The target was an ABM domain-containing protein from Actinomycetes.

Target sequence: MITFVNRFTLTGEAEEFEKAFDSTAAFLRAQPGLIKYTLSRQLDEPTSYINIALWESADALRAALAHPDFGNHAKAMRGLAESQGAVFGPRLSFDAPVAEAA

Starting nanobody, numbered sequentially along its chain: EVQLVESGGGLVQPGGSLRLSCAASGRTFSLYYMGWFRQAPGKGRELVASINLGKGTTYYPDSVEGRFTISRDNAKRMVYLQMNSLRAEDTAVYYCAASGNRGTDFLYDYWGQGTQVTVSS

The predicted pose of the binder on its target:
Amino acid sequence: MITFVNRFTLTGEAEEFEKAFDSTAAFLRAQPGLIKYTLSRQLDEPTSYINIALWESADALRAALAHPDFGNHAKAMRGLAESQGAVFGPRLSFDAPVAEAA
Amino acid sequence: EVQLVESGGGLVQPGGSLRLSCAASGRTFSLYYMGWFRQAPGKGRELVASINLGKGTTYYPDSVEGRFTISRDNAKRMVYLQMNSLRAEDTAVYYCAASGNRGTDFLYDYWGQGTQVTVSS
């Protein structure tokens, strides 16, 4: 299991960016190995976003991002923000063993 | 924009060697990674080598490690793939790819047209 972190700096409007991101995410949700993602907006710098995605494997993530159609699905999002991505393997973790309230 | 042109593909016997070349042109100053992918019929694109153009660090999947070597010549804007001990399973179209993403060799923005490598006795 690996983590894909992608930081975005808006060059366009936030509402348009979020819609475009969701369209790109729809393509990625159809690819094997995507577990979960959360797109978050920086509280004290609203032109900054971060997406944190969990993938089953490095191979699954590479295949999704190298898919010939990925660029077409990501085009609108790329026109609305600059991005910087990085991939991380787990080192230290903690899971609460008891259910917690939301 | 960046354009990538592969060369050096061809027919080779099992156990043989082949060297692929990739010439990059255009706004190459913005590139951080280059890599080689391959695609066999009915399969997806598989990364077989990548190189960080600044640091020179490389990555290989287990299927080719020890057999394939990526290298760069930044002054000539060239990246090479030396393929040794070739097997029938290495038969594929090989694509050069380049990335403007500083933090990862997973995301590639530019792709070449591909060059065929066929390993057959």
């Amino acid at each position: 299991m690996i983590t894909f972190v992608n930081r975005f700096t808006l060059t366009g409007e936030a509402e348009e960016f979020e819609k475009a991101f969701d369209s790109t995410a729809a393509f990625l949700r159809a690819q094997p190995g995507l577990i979960k993602y959360t797109l978050s907006r920086q509280l004290d710098e609203p032109t900054s976003y971060i997406n944190i995605a969990l993938w089953e494997s490095a191979d699954a993530l590479r295949a999704a991002l190298a898919h010939p159609d990925f660029g077409n699905h990501a085009k609108a999002m790329r026109g609305l923000a600059e991005s910087q991505g990085a991939v991380f393997g787990p080192r230290l973790s903690f899971d609460a063993p008891v259910a917690e309230a939301a | 924009e960046v354009q990538l042109v592969e060369s050096g593909g061809g027919l080779v016997q099992p156990g043989g060697s082949l060297r692929l070349s990739c010439a990059a042109s255009g706004r190459t100053f913005s590139l951080y990674y280059m890599g080689w992918f391959r695609q066999a019929p009915g399969k997806g694109r598989e990364l077989v080598a990548s190189i960080n153009l600044g640091k020179g660090t490389t990555y290989y999947p287990d299927s080719v490690e020890g057999r394939f070597t990526i290298s760069r010549d930044n002054a000539k804007r060239m990246v090479y793939l030396q393929m040794n001990s070739l097997r029938a399973e290495d038969t594929a179209v090989y694509y050069c790819a380049a990335s403007g993403n500083r933090g990862t060799d997973f995301l590639y923005d530019y792709w070449g047209q591909g060059t065929q490598v066929t390993v057959s006795s």

Every structure and binding effect described here was computed, not measured.

## Trial 1

Against the target, the N101V/R102K/T104W/F106M variant was predicted to perform worse than the parent, our best design so far and here the starting nanobody. All these edits lay in the binder's CDR3 loop. N101 had hydrogen-bonded to the target's Q84 and the backbone of G85, which a valine side chain cannot do, and both V101 and K102 ended up without lasting contact. W104 reached the target's F4, while M106 kept phenylalanine's partners on the target: A58, L61, R62 and V87. The lost hydrogen bonds may have mattered, but we could not separate the edits.

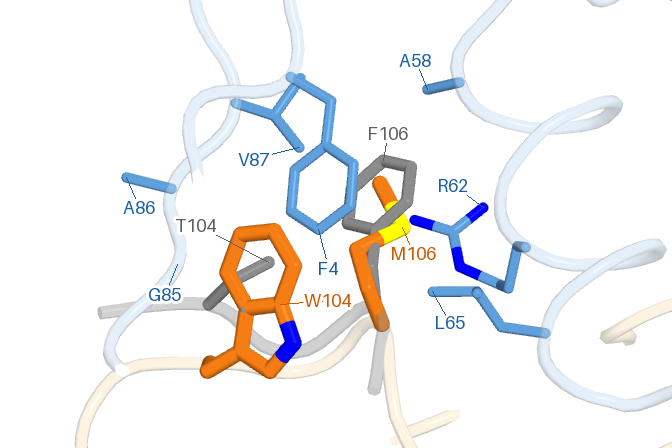
F106M and T104W near the target's F4, A58, R62, G85 and V87, with old side chains gray, new ones orange and target residues blue. Only one of the repeated predictions is pictured each time, with dashes for its possible hydrogen bonds; some don't hold up in repeat predictions, and the text doesn't count them.

## Trial 2

G103N/L107P, compared with the parent, was predicted to reduce affinity sharply. The binder's G103 had only grazed the target's Q84 to A86 strand, while its L107 rested against the target's helical L65 and F70. The variant could not be placed reliably, leaving no new contacts to read. Replacing glycine and introducing proline both restrict a backbone, so either might have distorted CDR3.

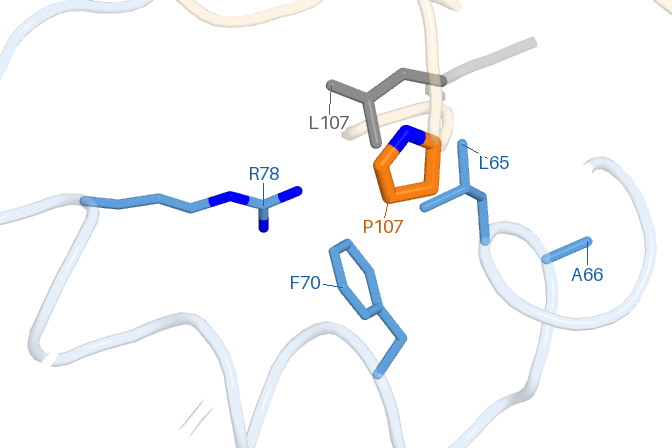
L107P, laid onto the parent's pose, beside the target's L65, A66, F70 and R78.

## Trial 3

Next came N101L/R102S/T104S/F106L, which in the model appeared to impair binding severely. No dependable docking emerged. The binder had given up N101's hydrogen-bonding amide, the methyl group of T104, a residue lying against the target's G85 and A86, and the ring of F106. Any of these could have contributed.

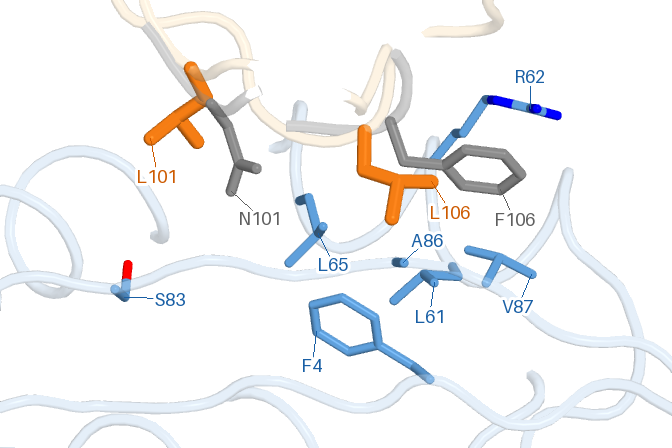
F106L and N101L with the target's L61, R62, L65, S83 and V87.

## Trial 4

Per the model, F106L alone probably impaired recognition of the target severely. Here we had an isolated edit, and it was enough to leave the binder's position uncertain. F106 had sat among the target's helical A58, L61 and R62 and the strand residue V87. Leucine is hydrophobic too, but shorter and branched, so I would infer that this site needed reach and shape as well as greasiness.

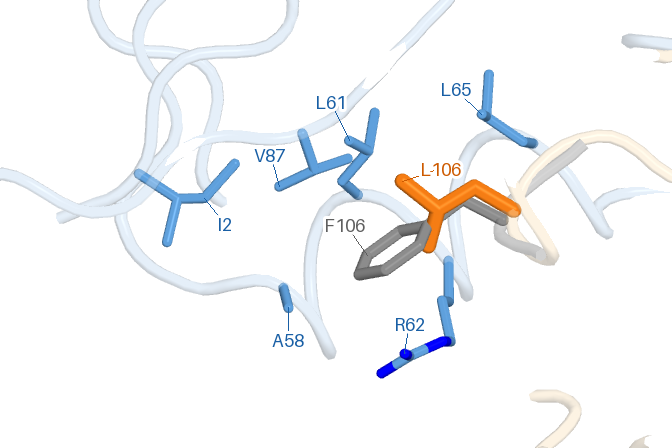
F106L among the target's A58, L61, R62, L65 and V87.

## Trial 5

As a result of N101I/L107M, predicted affinity decreased. The binder's M107 kept leucine's contacts with the target's L65 and F70 and added F4. Meanwhile, I101 merely brushed the target's S83, and the hydrogen bonds to Q84 and G85 were gone. As with valine, a nonpolar side chain at 101 seemed a poor partner for that strand, although methionine's share in the result remained unknown.

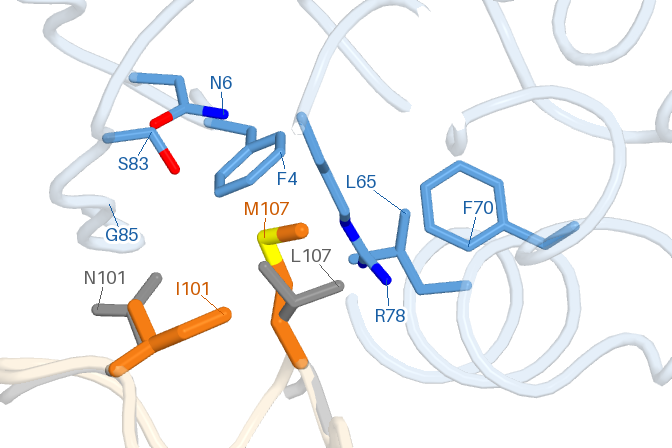
L107M and N101I near the target's F4, L65, F70, S83 and G85.

## Trial 6

Against the target, the Y59W/F106H variant was predicted to perform far worse than the parent. The binder's Y59, in CDR2, had been only marginally in touch with the target's R62. Histidine kept a ring at binder position 106, but a smaller, more polar one for a largely hydrophobic site. That made it my likelier suspect, though the model offered no trustworthy complex to check.

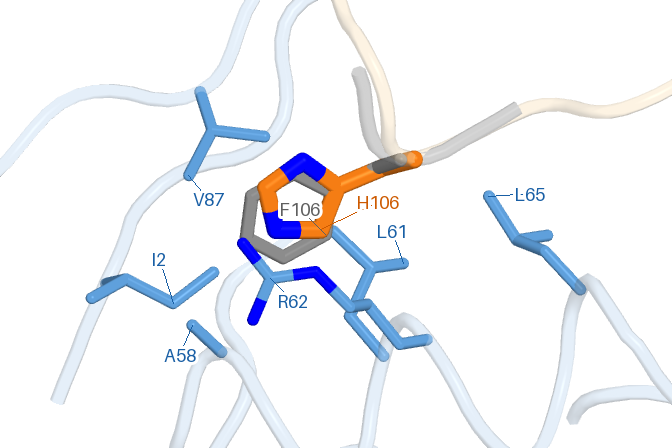
F106H among the target's A58, L61, R62, L65 and V87.

## Trial 7

T104W, compared with the parent, was predicted to reduce affinity. Threonine had lain against the target's G85 and A86. Tryptophan spread across F4, L65, G85 and V87 and hydrogen-bonded to the G85 backbone. But look at its neighbors in the binder: N101 lost its bond to the target's G85, D105 its backbone bond to R62, and L107 its contact with L65. The bulky ring apparently gained its contacts at the expense of the surrounding loop.

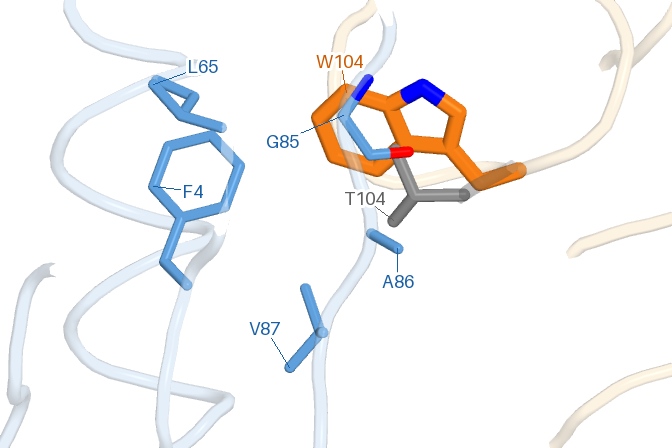
T104W with the target's F4, L65, G85, A86 and V87.

## Trial 8

Next came L107I, which in the model appeared to enhance binding. The binder's side chain traded the target's L65 and F70 for F4, on a strand. Isoleucine is as large as leucine but branches closer to the backbone, which may have seated the loop differently. Indeed, the binder's R102 now hydrogen-bonded to the target's S83 and paired backbone to backbone with G85. This variant became the parent.

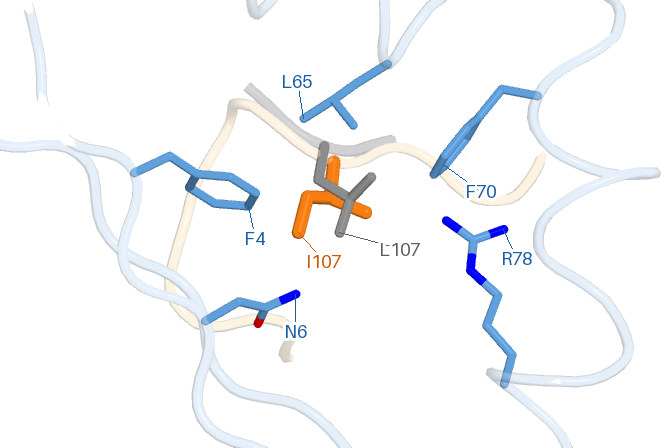
L107I near the target's F4, N6, L65, F70 and R78.

## Trial 9

Per the model, N101R/R102Y/T104L/I107V probably impaired recognition severely. The edits replaced binder residues that followed the target's S83 to G85 strand and shortened the side chain touching its F4. With no credible placement for the variant, we could not tell which change was responsible, and the parent stayed.

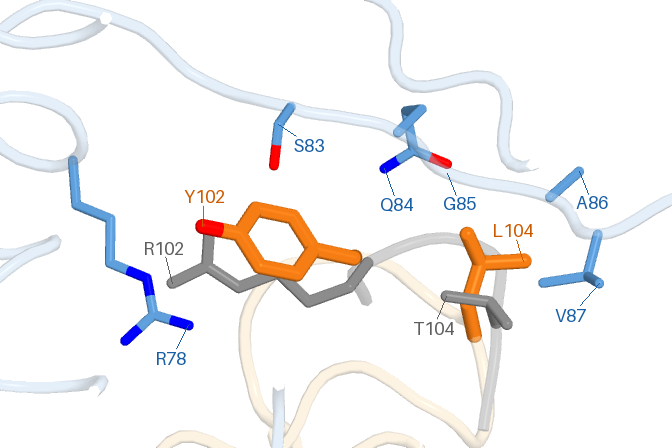
R102Y and T104L, laid onto the parent's pose, along the target's R78 and S83 to V87.

## Trial 10

As a result of T104R/F106L, predicted affinity fell steeply. A long, charged arginine replaced the compact threonine against the target's G85, and the binding arrangement became uncertain. F106L had done that by itself in the earlier parent, so we learned little about arginine at binder position 104.

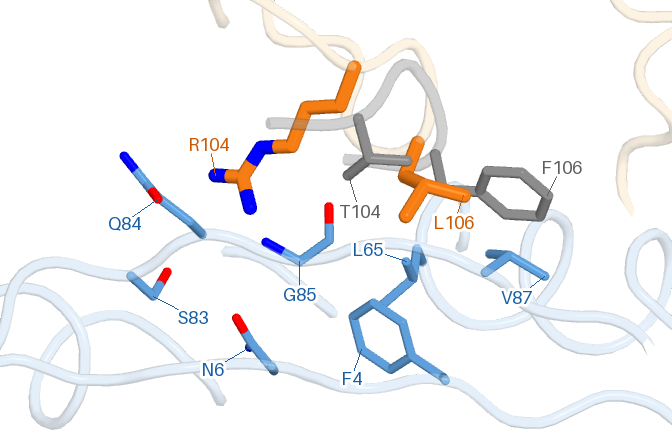
F106L and T104R near the target's F4, L65, Q84, G85 and V87.

## Trial 11

Against the target, the R102P/T104P/D105R/F106K variant was predicted to perform far worse than the parent. It found no convincing pose, and the chemistry suggested several reasons. Proline lacks the backbone NH used in strand pairing. The binder's D105 had formed a salt bridge with the target's R62, which arginine would repel, and lysine brought charge to the hydrophobic site of the binder's F106.

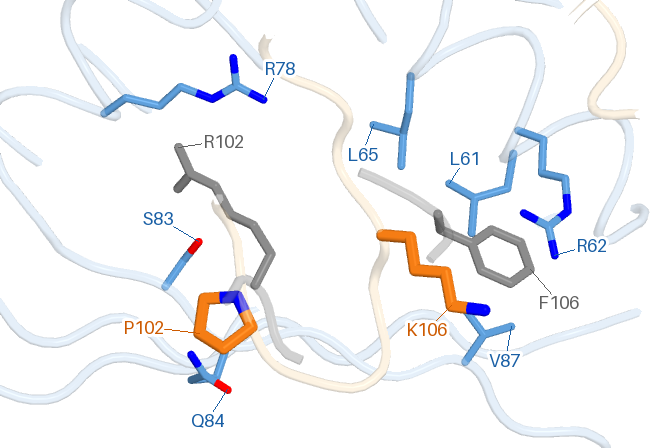
F106K and R102P, laid onto the parent's pose, near the target's L61, R62, R78, S83 and V87.

## Trial 12

N101T/R102S/F106Y/I107S, compared with the parent, was predicted to reduce affinity greatly. The binder's Y106 kept phenylalanine's contacts and added a hydrogen bond to the target's R62. However, T101 and S102 let go of the target's strand, and S107 gave up the target's F4 for a glancing touch on L65. A filled site at 106 was apparently insufficient with the rest of the loop disengaged, though tyrosine itself could not be judged.

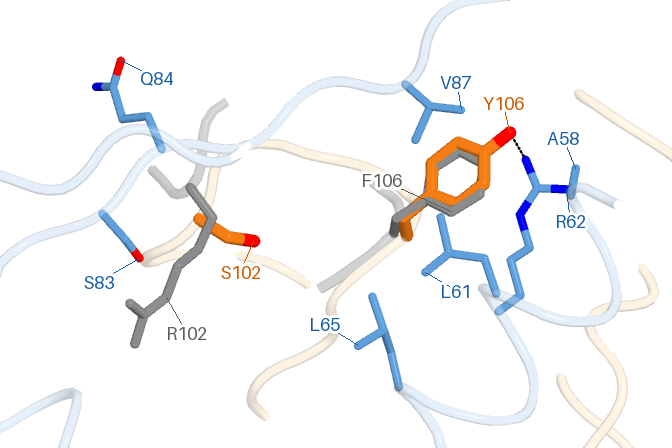
F106Y and R102S with the target's A58, L61, R62, S83, Q84 and V87.

## Trial 13

Next came F106W, which in the model appeared to impair binding severely. Tryptophan touched the same target residues as phenylalanine, but the target's R62 lost its salt bridge and hydrogen bond with the binder's D105, and its contact with framework L47. New bonds, from the binder's N101 to the target's N6 and S83 and from its E1 to the target's K75, did not compensate. The larger ring probably disturbed the arrangement around R62.

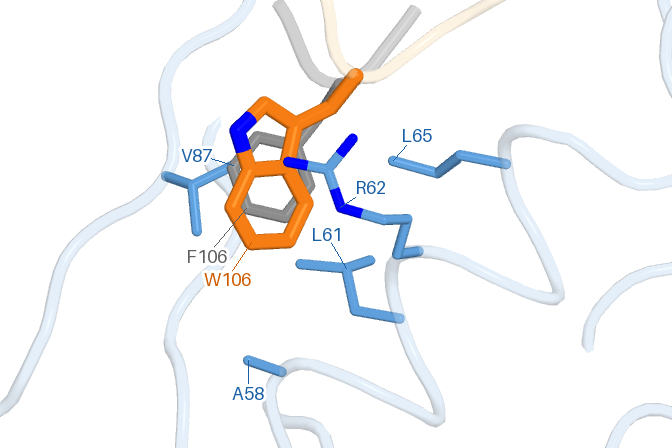
F106W among the target's A58, L61, R62, L65 and V87.

## Trial 14

Per the model, Y59K/G103N/T104S/D105E probably impaired recognition severely. No reliable complex was available to explain why. Glutamate kept the charge that had paired with the target's R62, but on a longer side chain, and lysine added positive charge near that same arginine. The binder also lost its flexible glycine beside the target's Q84 and G85.

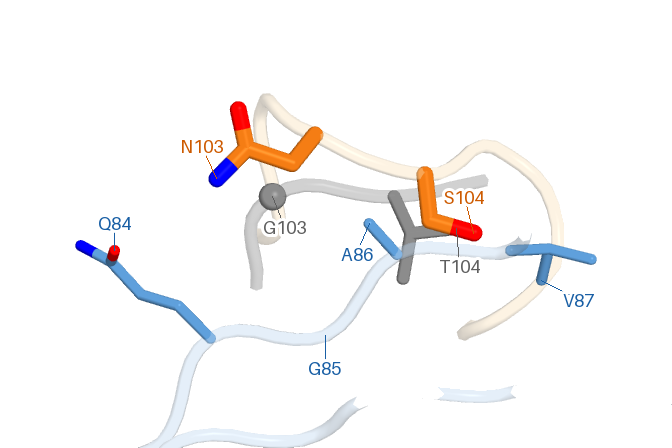
T104S and G103N beside the target's Q84, G85, A86 and V87.

## Trial 15

As a result of T104S/I107L, predicted affinity dropped sharply. The binder's S104 only skimmed the target's G85 to V87, where threonine had rested firmly on G85. The restored L107 touched the target's F70 instead of F4. That reversal undid an earlier gain, and losing threonine's methyl may have added to the cost. Notice how conservative both edits looked on paper.

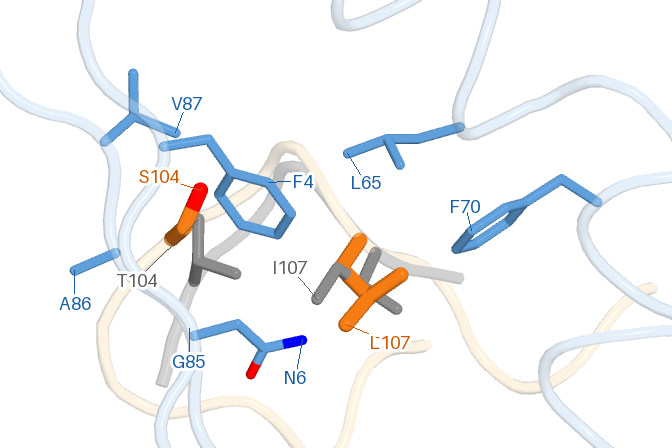
I107L and T104S near the target's F4, L65, F70, G85 and V87.

## Trial 16

Against the target, the G103V/F106L/I107L/D109G variant was predicted to perform far worse than the parent. It could not be docked with any certainty. Glycine removed the binder's salt bridge from D109 to the target's R78, but leucine at 106 and at 107 had each already proved less favorable, so that bridge's value remained unclear.

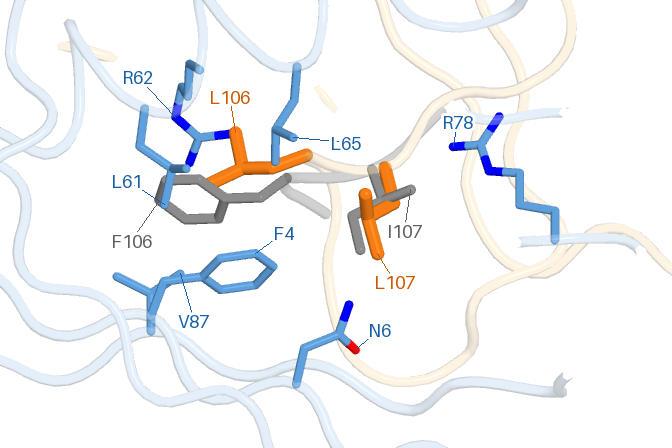
F106L and I107L, laid onto the parent's pose, near the target's F4, L61, R62, L65 and V87.

## Trial 17

G100R/N101D, compared with the parent, was predicted to enhance affinity. The binder's G100 had made no lasting contact. Arginine there lay along the target's R78 and hydrogen-bonded to its backbone, despite their like charges. Where N101 had offered a backbone bond to the target's Q84, D101 leaned on Q84 and bonded to S83 and the G85 backbone. The binder's R102 also gained a backbone pairing with S83, while its L47 lost touch with the target's R62. A fuller polar network along the strand plausibly explained the gain, and both edits were carried forward together.

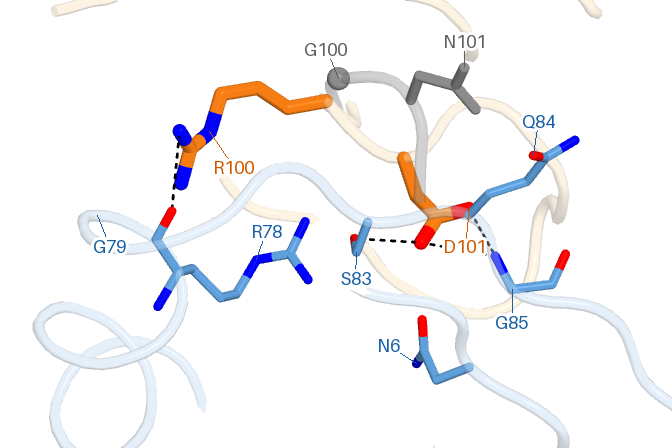
N101D and G100R, with the old binder laid onto the new pose, near the target's R78, S83, Q84 and G85.

## Trial 18

Next came F29S/N52D/G54D/Y108I, which in the model appeared to enhance binding. Binder position 29 in CDR1 and positions 52 and 54 in CDR2 had no consistent target contact before or after. In CDR3, I108 settled against the target's A66, whereas tyrosine had found no stable partner. The binder's L47 regained the target's R62 and its D101 engaged S83 and Q84 more fully, while its R45 left A66 and its D105 lost the backbone bond to R62. Isoleucine's nonpolar contact was the most visible explanation, but indirect effects of the other edits were possible. All of them passed into the new parent.

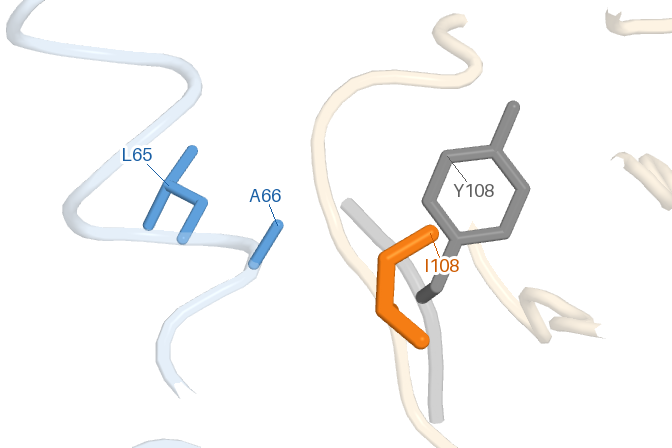
Y108I beside the target's L65 and A66.

## Trial 19

Per the model, D105L probably impaired recognition severely. Aspartate had formed a salt bridge with the target's R62, whereas leucine, similar in shape but uncharged, hardly reached it. The binder's I108 also slipped off the target's A66. This isolated edit suggested that the charge pair helped hold the loop in place, and the parent was retained.

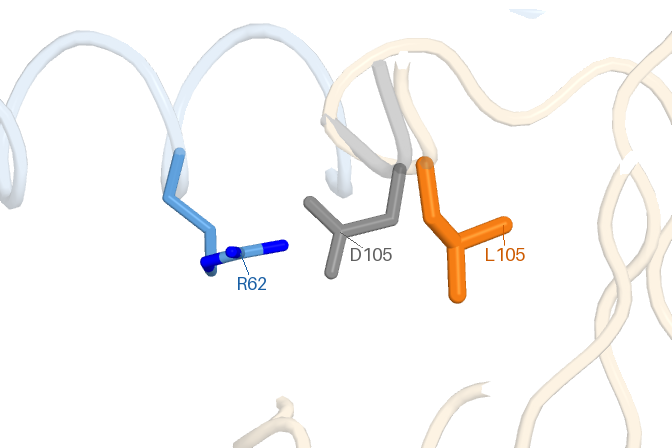
D105L beside the target's R62.

## What the target wanted

The best design came from trial 18 and carried F29S/N52D/G54D/G100R/N101D/L107I/Y108I. It was predicted to bind far better than the start, with a confidently modeled interface.

Final sequence: EVQLVESGGGLVQPGGSLRLSCAASGRTSSLYYMGWFRQAPGKGRELVASIDLDKGTTYYPDSVEGRFTISRDNAKRMVYLQMNSLRAEDTAVYYCAASRDRGTDFIIDYWGQGTQVTVSS

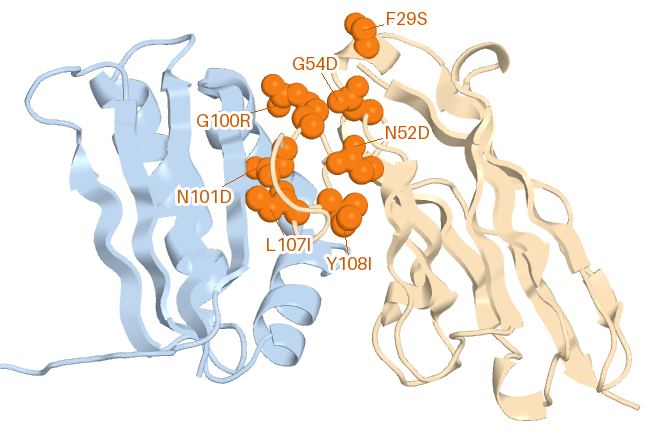
The final complex, with the target pale blue, the binder pale orange and side chains that differ from the start as orange spheres.

So what did the predictions favor? First, CDR3 carried most of the interface, with a nonpolar anchor beside a charge pair. The binder's F106 fitted among the target's A58, L61, R62 and V87, and its D105 paired with R62. These had the clearest support from isolated edits.

Second, the predictions favored polar partners along the target's E82 to G85 strand. The binder's D101 hydrogen-bonded to S83, Q84 and G85, its R102 paired with the S83 backbone and formed a salt bridge with E82, and its compact T104 rested on G85. Nearby, the binder's R100 and D109 engaged the target's R78, though their separate contributions were untested.

Third, they favored branched nonpolar side chains, with the binder's I107 against the target's F4, F70 and R78, and its I108 against A66. Framework residues completed the surface: F37 and W111 on the target's A66, R45 on P68 and L47 on R62.

The predictions argued against leucine or tryptophan at binder position 106, tryptophan at 104 and loss of the acid at 105. Nonpolar residues at 101, replacements for G103 and prolines in the loop also fared poorly, though only in combination with other edits. Above all, added bulk was not favored when it cost the neighboring residues their bonds to the target.